Engineer: The residue that stands out at this site is a glutamate, an acid set on a helix among histidines, aromatics and an isoleucine. It belongs to the target, an orphan protein from Photobacterium, and the sequence I have may be only one domain of it. I also have a 91-residue minibinder to improve.
Target: MKLVRHSYDADLELQHIYIEVHAERYHHLKAFIEAYYCFTHAAVTKQDKPDWQAIFDVGIRTTNAAKIMDRKLLVKDMLVPLSVLIGYMKTMVRDDVLTIEGLRNLLNKQLKYVVMTRKEYAYLTKQGLRDAMPISFYQREHKYYKQISARYDVAGITLVE
Starting binder: MSKEERKLKRYIRLLKVINKVWKSYEKYGKLSELTEKSLKKNYKFTKFQIIKAFKKIKIPFLEDLKKKIKEAVDEEYFLDIVKDLEKELKK

The predicted pose of the binder on its target:
Amino acid sequence: MKLVRHSYDADLELQHIYIEVHAERYHHLKAFIEAYYCFTHAAVTKQDKPDWQAIFDVGIRTTNAAKIMDRKLLVKDMLVPLSVLIGYMKTMVRDDVLTIEGLRNLLNKQLKYVVMTRKEYAYLTKQGLRDAMPISFYQREHKYYKQISARYDVAGITLVE
Amino acid sequence: MSKEERKLKRYIRLLKVINKVWKSYEKYGKLSELTEKSLKKNYKFTKFQIIKAFKKIKIPFLEDLKKKIKEAVDEEYFLDIVKDLEKELKK
Repeated sequence: MKLVRHSYDADLELQHIYIEVHAERYHHLKAFIEAYYCFTHAAVTKQDKPDWQAIFDVGIRTTNAAKIMDRKLLVKDMLVPLSVLIGYMKTMVRDDVLTIEGLRNLLNKQLKYVVMTRKEYAYLTKQGLRDAMPISFYQREHKYYKQISARYDVAGITLVE
Repeated sequence: MSKEERKLKRYIRLLKVINKVWKSYEKYGKLSELTEKSLKKNYKFTKFQIIKAFKKIKIPFLEDLKKKIKEAVDEEYFLDIVKDLEKELKK
């Protein structure tokens, strides 16, 4: 049954991510995270392998990206940047509280890919928001405090509901 | 608990996860080249960290296990020694 098989494959990738983080190896972690996302969102080939291109079909789109059919004009962006997710994982390992279920909970809540236009991605890059949260994300009094969408909120990027 | 004992317990846990993944792998026969390479590298790293931490622990009743793990010639024997070590650390 494909649903049961995808759940098992997702758990396998989750355990790989757990192993990599505890071994303090981060520069290949992106591939395991992408595979985990694919399996949990049924973005798989006919051979039940991760289909990263299928994310253009199943991913949340920005309102500007929703108008574009040509995938060459679209990119996939992490709602919470990889560096921020890795930072959370590092802290949890340091504090000896990163369990497999804790890692699953973190990824299920904060690992989200958004299909946006190349222009939107270039604007994020120009604003220094490609790989970092805005300062407002860390300001306790700010409305964007701890909001996973903070980069988009600052940049004026809206998502299709 | 000493710093070395905490590291040893952490890496024994990690070794268990690595072995679980390998066992699942044998059951389903699906391992990408990247995943296999990563798993082998992480196993070697974890084994090294266990041995390194164990050498630094000064607990007399573990001296026999220290000799055995240094002389372990295959992975099954190594894993048996680690199992005995984990049992002794819980005392």
How does the starting design meet that glutamate?

Analyst: The glutamate is target E20, and binder residues S38 and N42, both on helix 2, hydrogen-bond to it. Binder helix 1 covers target Y18, I19 and H22, with R10 and R13 pairing with the acids E24 and D96. All of this comes from modeled structures: the contacts and the effects on binding are computed estimates, and no experiment has tested them.

Engineer: Start with L14V. Binder L14 sits on helix 1 and touches target Y18, I19 and H22. How would this substitution change the binder's engagement with the target?

Analyst: It is predicted to strengthen engagement by a large margin, so V14 is carried forward in the new incumbent. V14 still touches Y18 and H22 but no longer I19. Elsewhere, the R10 side chain now hydrogen-bonds to the backbone of V93 and forms a salt bridge with D96, while the Y11 side chain hydrogen-bonds to the backbone of H22. The smaller side chain may leave its neighbors more room, but that is an inference, since V14 itself makes fewer contacts.

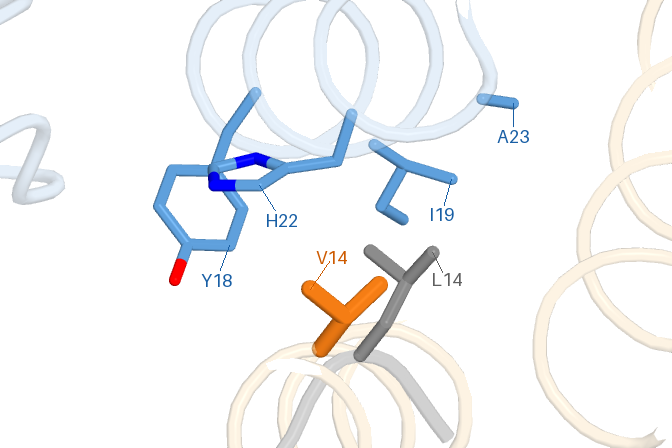
Close-up of L14V, with the old side chain in gray, the new one in orange and target residues Y18, I19, H22 and A23 in blue. Throughout, dashed lines are the polar contacts of just the one model drawn; the text goes by what most predictions agree on, which may be fewer bonds.

Engineer: Next, a double mutant, K9R with I51A. K9 is on helix 1 and I51 on helix 2, and neither has a lasting contact with the target. Would ordering it give me a better binder than I have now?

Analyst: No, an equivalent binder is expected, so the incumbent stays as it is. R9 and A51 don't reach the target either. K9R also keeps the positive charge, so little change at the interface is a reasonable inference. The one contact that disappears is between binder T35 and target H16, at no visible cost in the prediction.

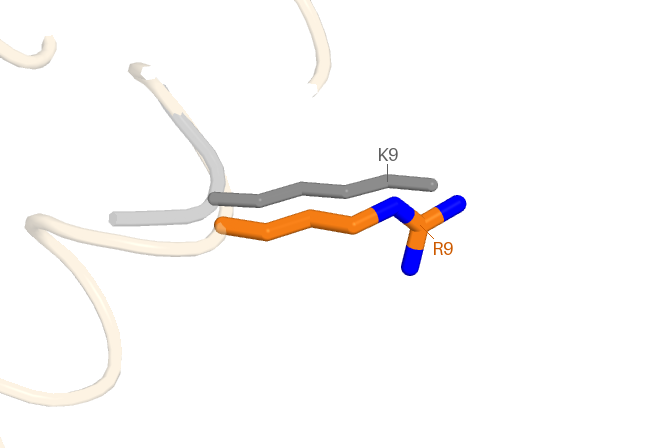
Close-up of K9R, where no target residue is close enough to be drawn.

Engineer: V17T, then. V17 is on helix 1, against target Q15, Y18 and I19. Verdict on this substitution?

Analyst: Detrimental, and heavily so, by prediction. The incumbent keeps V17. T17 touches the same three residues, so the direct contacts don't account for the drop. What goes missing is nearby: the R10 salt bridge with D96, the Y11 contact with H22 and the V14 contact with Y18. Threonine is close to valine in size but more polar, which may suit the greasy surface of Y18 and I19 less well.

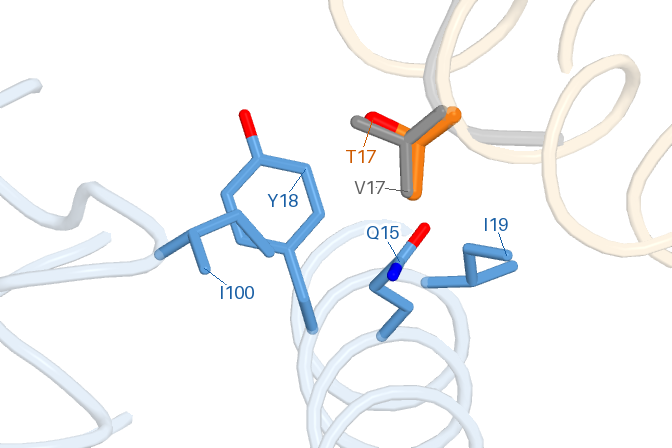
Close-up of V17T, with target residues Q15, Y18, I19 and I100.

Engineer: Now helix 2, with T35A. T35 touches target H16. Does the mutant gain or lose affinity for the target compared with the incumbent?

Analyst: It is predicted to gain affinity, a clear improvement, and A35 joins V14 in the new incumbent. A35 only grazes H16 and F32. Around it, L34 picks up a contact with H28, and R10 moves from V93 and D96 to hydrogen bonds with H22, both its side chain and its backbone. The contact between Y11 and H22 is lost. A plausible reading is that a small residue lets the two helices settle better at this point.

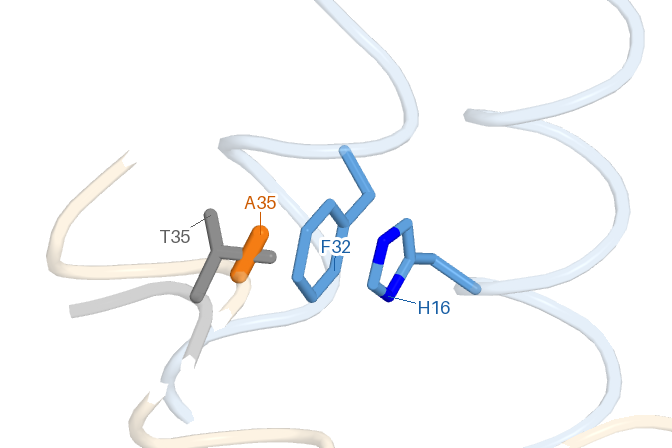
Close-up of T35A, with target residues H16 and F32.

Engineer: Then I want V17T again, this time on the A35 background. V17 still touches target Q15, Y18 and I19. Does the substitution raise binding?

Analyst: It doesn't; predicted binding is flat, and V17 stays. T17 keeps Y18 and I19 but drops Q15. R10 trades its hydrogen bond with the H22 side chain for a salt bridge with E24 and a contact with V93, and Y11 shifts its hydrogen bond from the backbone of H22 to that of A23. The same substitution looked very costly before A35 was in place, so its effect depends on its surroundings. The contacts don't show why.

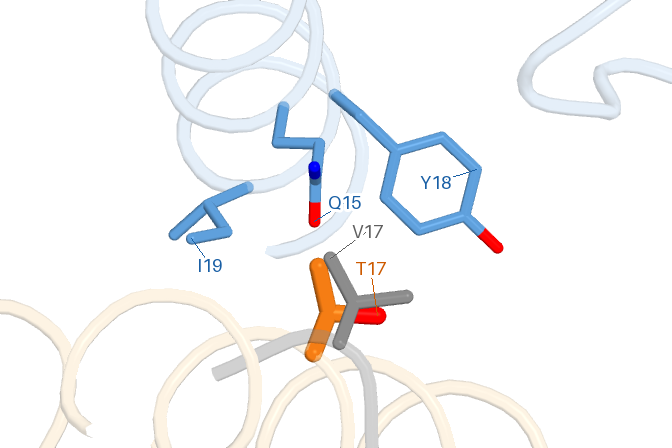
Close-up of V17T on the A35 background, with target residues Q15, Y18 and I19.

Engineer: Back to the glutamate, with N42K. N42 on helix 2 touches I19 and hydrogen-bonds to both E20 and R25 of the target. How would lysine change engagement?

Analyst: It is predicted to weaken engagement severely, so N42 remains. K42 does form a salt bridge with E20, and it touches I19, A23 and R25 as well. But its positive charge now lies close to the positive charge of R25. The likely reason is that repulsion, along with the loss of a neutral side chain that could bond to both the acid and the arginine. More contacts don't mean a better score here.

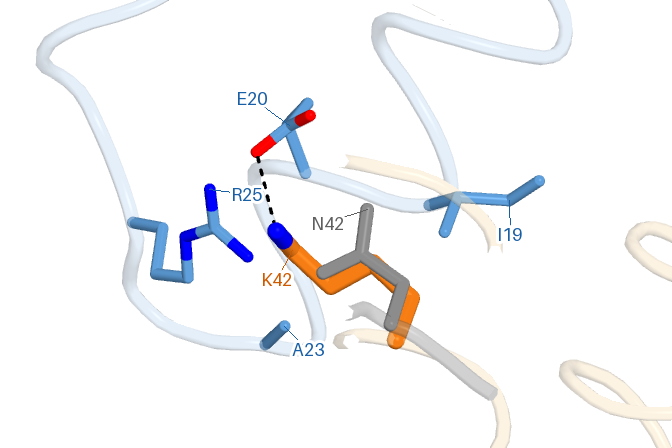
Close-up of N42K, with target residues I19, E20, A23 and R25.

Engineer: A pair next, I18W with S38I. I18 on helix 1 touches target I19, while S38 on helix 2 hydrogen-bonds to E20 and touches F32. Would ordering this mutant give me a better binder?

Analyst: No, a much worse binder is predicted, and neither substitution is kept. W18 makes only slight contact with I19. I38 touches E20, H28 and F32, but its side chain can't hydrogen-bond to the glutamate. That lost bond and the bulky tryptophan are both candidate causes, and the pair can't tell them apart.

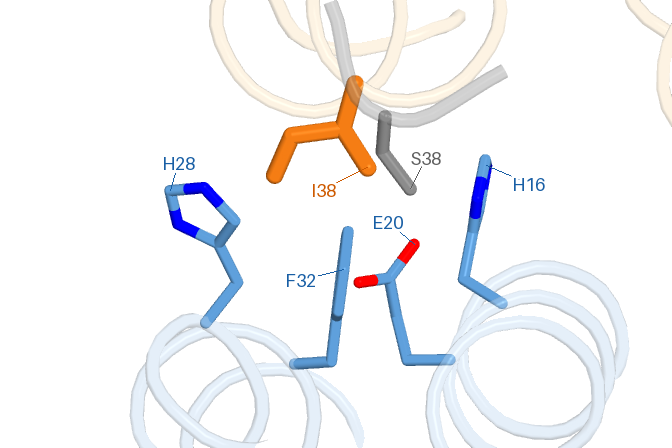
Close-up of S38I, with target residues H16, E20, H28 and F32.

Engineer: Another pair on helix 2: L34Y with S38L. L34 touches target H28 and F32, and S38 has the same contacts as before. Verdict?

Analyst: Neutral, by prediction, so L34 and S38 both stay. Y34 still touches H28 and F32 and adds a hydrogen bond to H28. L38 touches H28 and F32 but gives up the bond to E20. The new hydrogen bond may offset the lost one, though the substitutions were not separated. It does show that losing the S38 bond to E20 need not be ruinous in every combination.

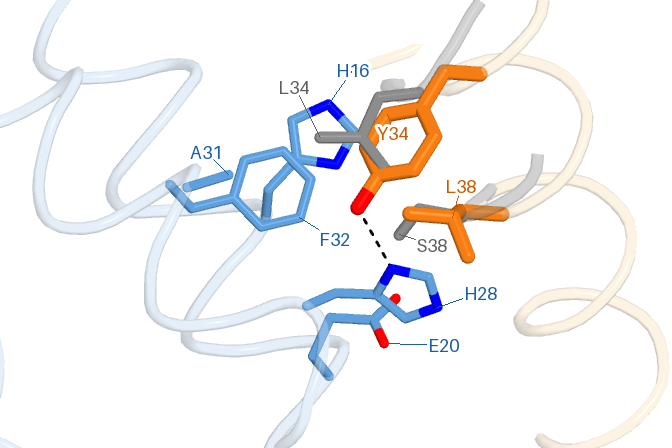
Close-up of L34Y and S38L, with target residues H16, E20, H28, A31 and F32.

Engineer: Position 35 again, with A35M. The alanine only grazes target H16 and F32, so there seems to be space to fill. Does the mutant gain or lose affinity?

Analyst: It is predicted to lose affinity, a plain step down, and A35 stays. M35 makes a fuller contact with H16, and Y11 regains H22. In exchange, L34 and S38 both lose F32, and Y25 loses H16. The inference is that methionine is too large here and disturbs its neighbors' contacts.

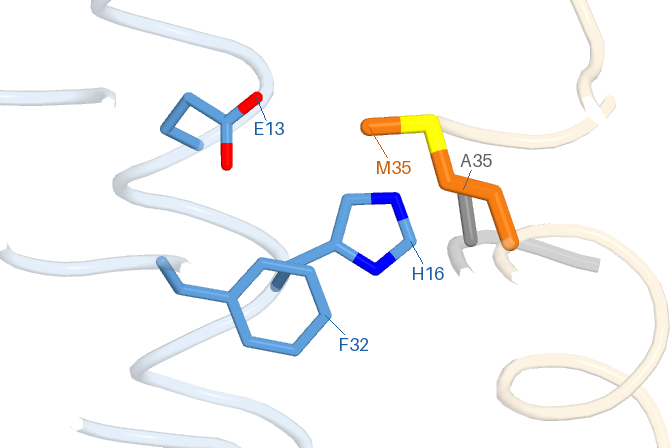
Close-up of A35M, with target residues E13, H16 and F32.

Engineer: On helix 1, V21S with Y25V. V21 touches target Q15. Y25 touches L12 and H16, and hydrogen-bonds to H16. Does this pair raise binding?

Analyst: It doesn't; the prediction is that it lowers it, so V21 and Y25 stay. S21 gains a hydrogen bond to Q15, which suits two polar side chains. V25 has no lasting contact with the target at all. Losing the tyrosine's aromatic ring and its bond to H16 is the likelier cause, but that remains an inference because both positions changed together.

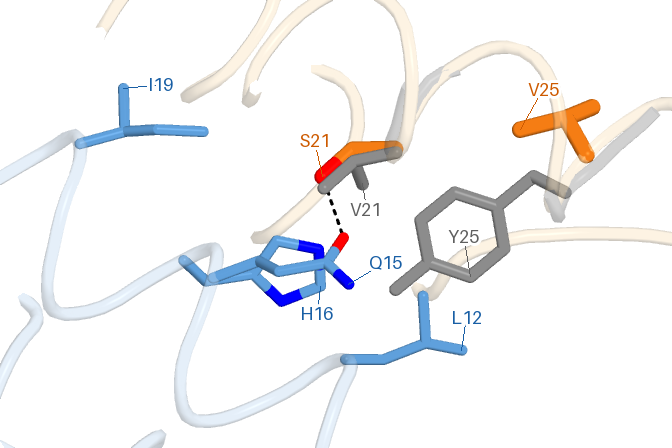
Close-up of V21S and Y25V, with target residues L12, Q15, H16 and I19.

Engineer: Would an aromatic do better at position 35? Take A35F, with alanine still only grazing H16 and F32. How does it change engagement?

Analyst: It is predicted to weaken engagement, again plainly, and A35 is retained. F35 lies against target F32, an aromatic pairing that looks attractive in isolation. Yet L34 and S38 both lose their own contacts with F32, as they do with methionine. Size again seems the simplest explanation.

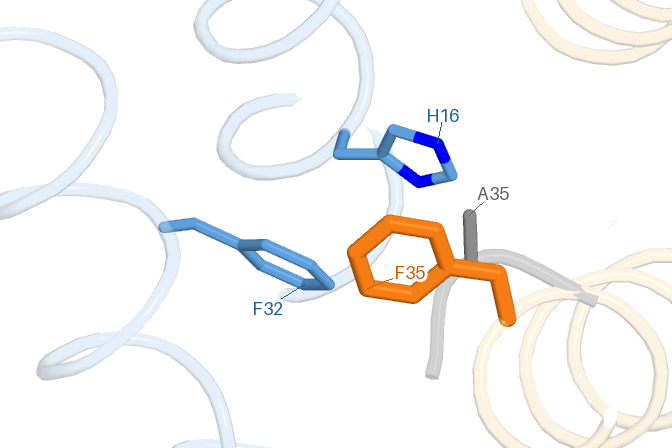
Close-up of A35F, with target residues H16 and F32.

Engineer: Two on helix 1: V14M with Y28F. V14 now touches target H22, and Y28 touches Y8. Would this mutant be a better binder than the incumbent?

Analyst: No, an equivalent one is predicted, and both positions stay as they are. M14 reaches I19, H22 and A23, and F28 keeps its contact with Y8. R10 leaves H22's side chain for a salt bridge with E24, and Y11 loses its hydrogen bond to the backbone of H22. The wider reach of methionine may be balanced by those losses, but the pair doesn't isolate either effect.

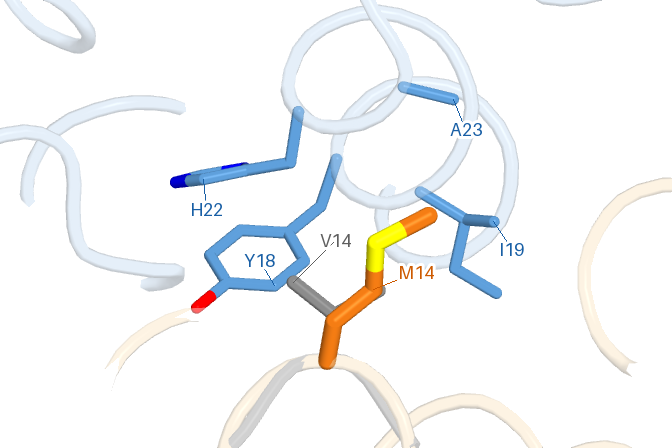
Close-up of V14M, with target residues Y18, I19, H22 and A23.

Engineer: Now charge: Y28E with K41E. Y28 touches target Y8, and K41 on helix 2 only skims R25. Verdict?

Analyst: Beneficial, by prediction, and clearly so. E28 and E41 both enter the incumbent. E28 forms a salt bridge with R5 while still touching Y8, and E41 lies lightly against R25 and H28. R10 returns to the backbone of V93 and leaves H22's hydrogen bonds. Placing acids near target arginines is a sensible explanation, but the two substitutions share the credit, as they were never tried apart.

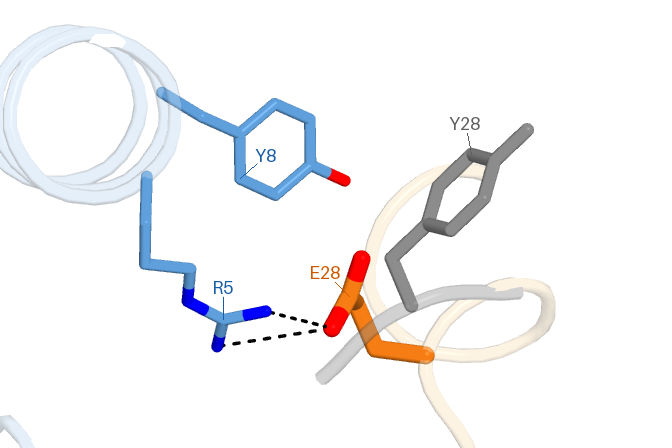
Close-up of Y28E, with target residues R5 and Y8.

Engineer: Take V17T once more, now with F45R. V17 touches target Q15, Y18 and I19, and F45 on helix 2 touches A23. Does the mutant gain or lose affinity?

Analyst: Neither; affinity is predicted to hold, and V17 and F45 stay. T17 keeps Y18 and I19. R45 forms a salt bridge with E24, hydrogen-bonds to the backbone of A23 and also touches R25. Meanwhile, E28 loses its salt bridge with R5. One pairing gained and another lost could cancel out, though that is only an inference.

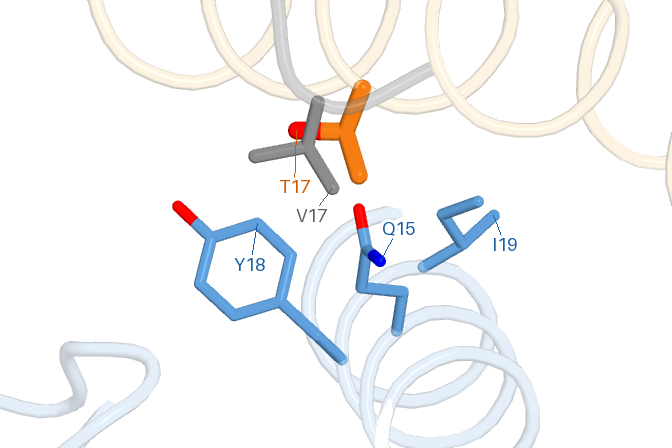
Close-up of V17T in the double mutant with F45R, with target residues Q15, Y18 and I19.

Engineer: Away from the interface, F54W with F61T. F54 is on helix 2 and F61 in a loop, and neither has a lasting contact with the target. Does this pair raise binding?

Analyst: It does, by prediction, and plainly. W54 and T61 are carried forward. Neither new residue contacts the target, and no interface contact changes, so the contacts don't explain the gain. An effect on the binder's own fold is possible, but nothing here shows it.

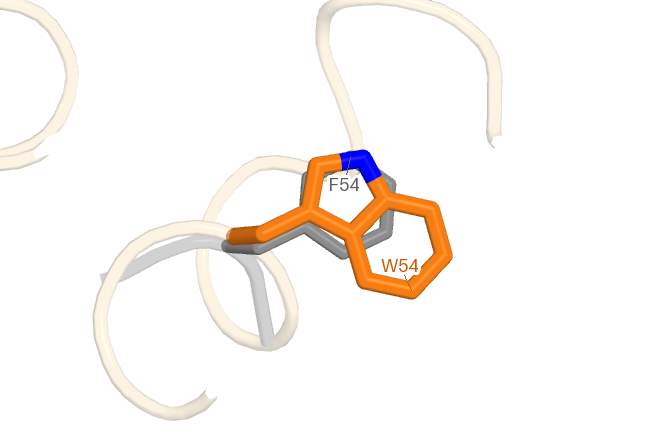
Close-up of F54W, where no target residue is close enough to be drawn.

Engineer: R13K with E75P. R13 on helix 1 forms a salt bridge with target D96, and E75 on helix 4 doesn't touch the target. How does the pair change engagement?

Analyst: It is predicted to leave engagement unchanged, so R13 and E75 stay. K13 keeps the salt bridge with D96, as expected when one positive side chain replaces another, and P75 is still clear of the target. R10 swaps D96 and the backbone of V93 for E24 and the backbone of H22.

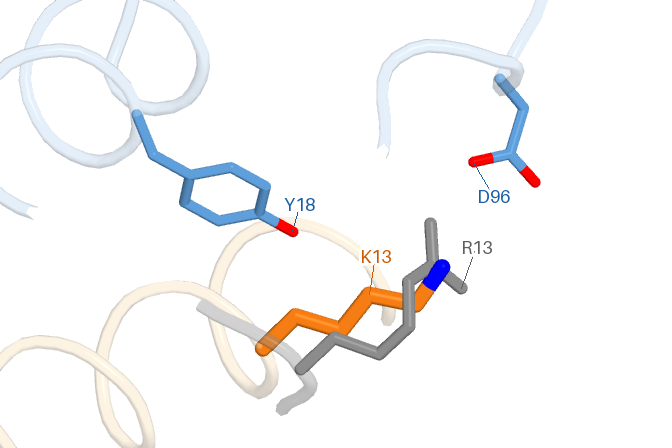
Close-up of R13K, with target residues Y18 and D96.

Engineer: Which design comes out on top, then?

Analyst: The incumbent that carries L14V, T35A, Y28E, K41E, F54W and F61T. It is predicted to be far better than the starting design, with a confidently modeled interface.
Final binder: MSKEERKLKRYIRVLKVINKVWKSYEKEGKLSELAEKSLKENYKFTKFQIIKAWKKIKIPTLEDLKKKIKEAVDEEYFLDIVKDLEKELKK

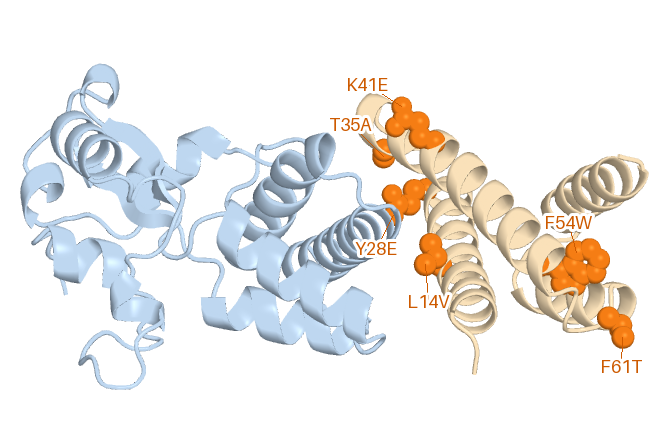
The whole final complex, with the target in pale blue, the binder in pale orange and the side chains that differ from the start as orange spheres.

Engineer: What does this target want from a binder?

Analyst: The predictions favor a neutral, polar residue at 42, where asparagine bonds to both E20 and R25 and lysine is strongly disfavored. They also favor a small residue at 35: alanine beats threonine, and methionine and phenylalanine both fall behind it. At 14, valine improves on leucine, and methionine appears tolerable in a pair. At 17, valine is the safer choice against Y18 and I19, because threonine ranges from very costly to neutral depending on the background.

Positive charge suits 13, where arginine or lysine can pair with D96. R10 shifts among E24, H22, V93 and D96, so no single one of its contacts should be treated as essential. Acids at 28 and 41, near R5 and R25, are favored as a pair.

Some lessons are less certain. Keeping Y25 against L12 and H16 looks wise, as does keeping I18 and S38, but the evidence comes from paired substitutions, and S38L is neutral alongside L34Y. The main things to avoid are bulk at 35 and a positive charge at 42. An arginine at 45 is tolerated in a pair, so the warning about charge near R25 is specific to position. Finally, the gain from W54 and T61 suggests that residues away from the interface deserve testing too, even when the contacts can't say why.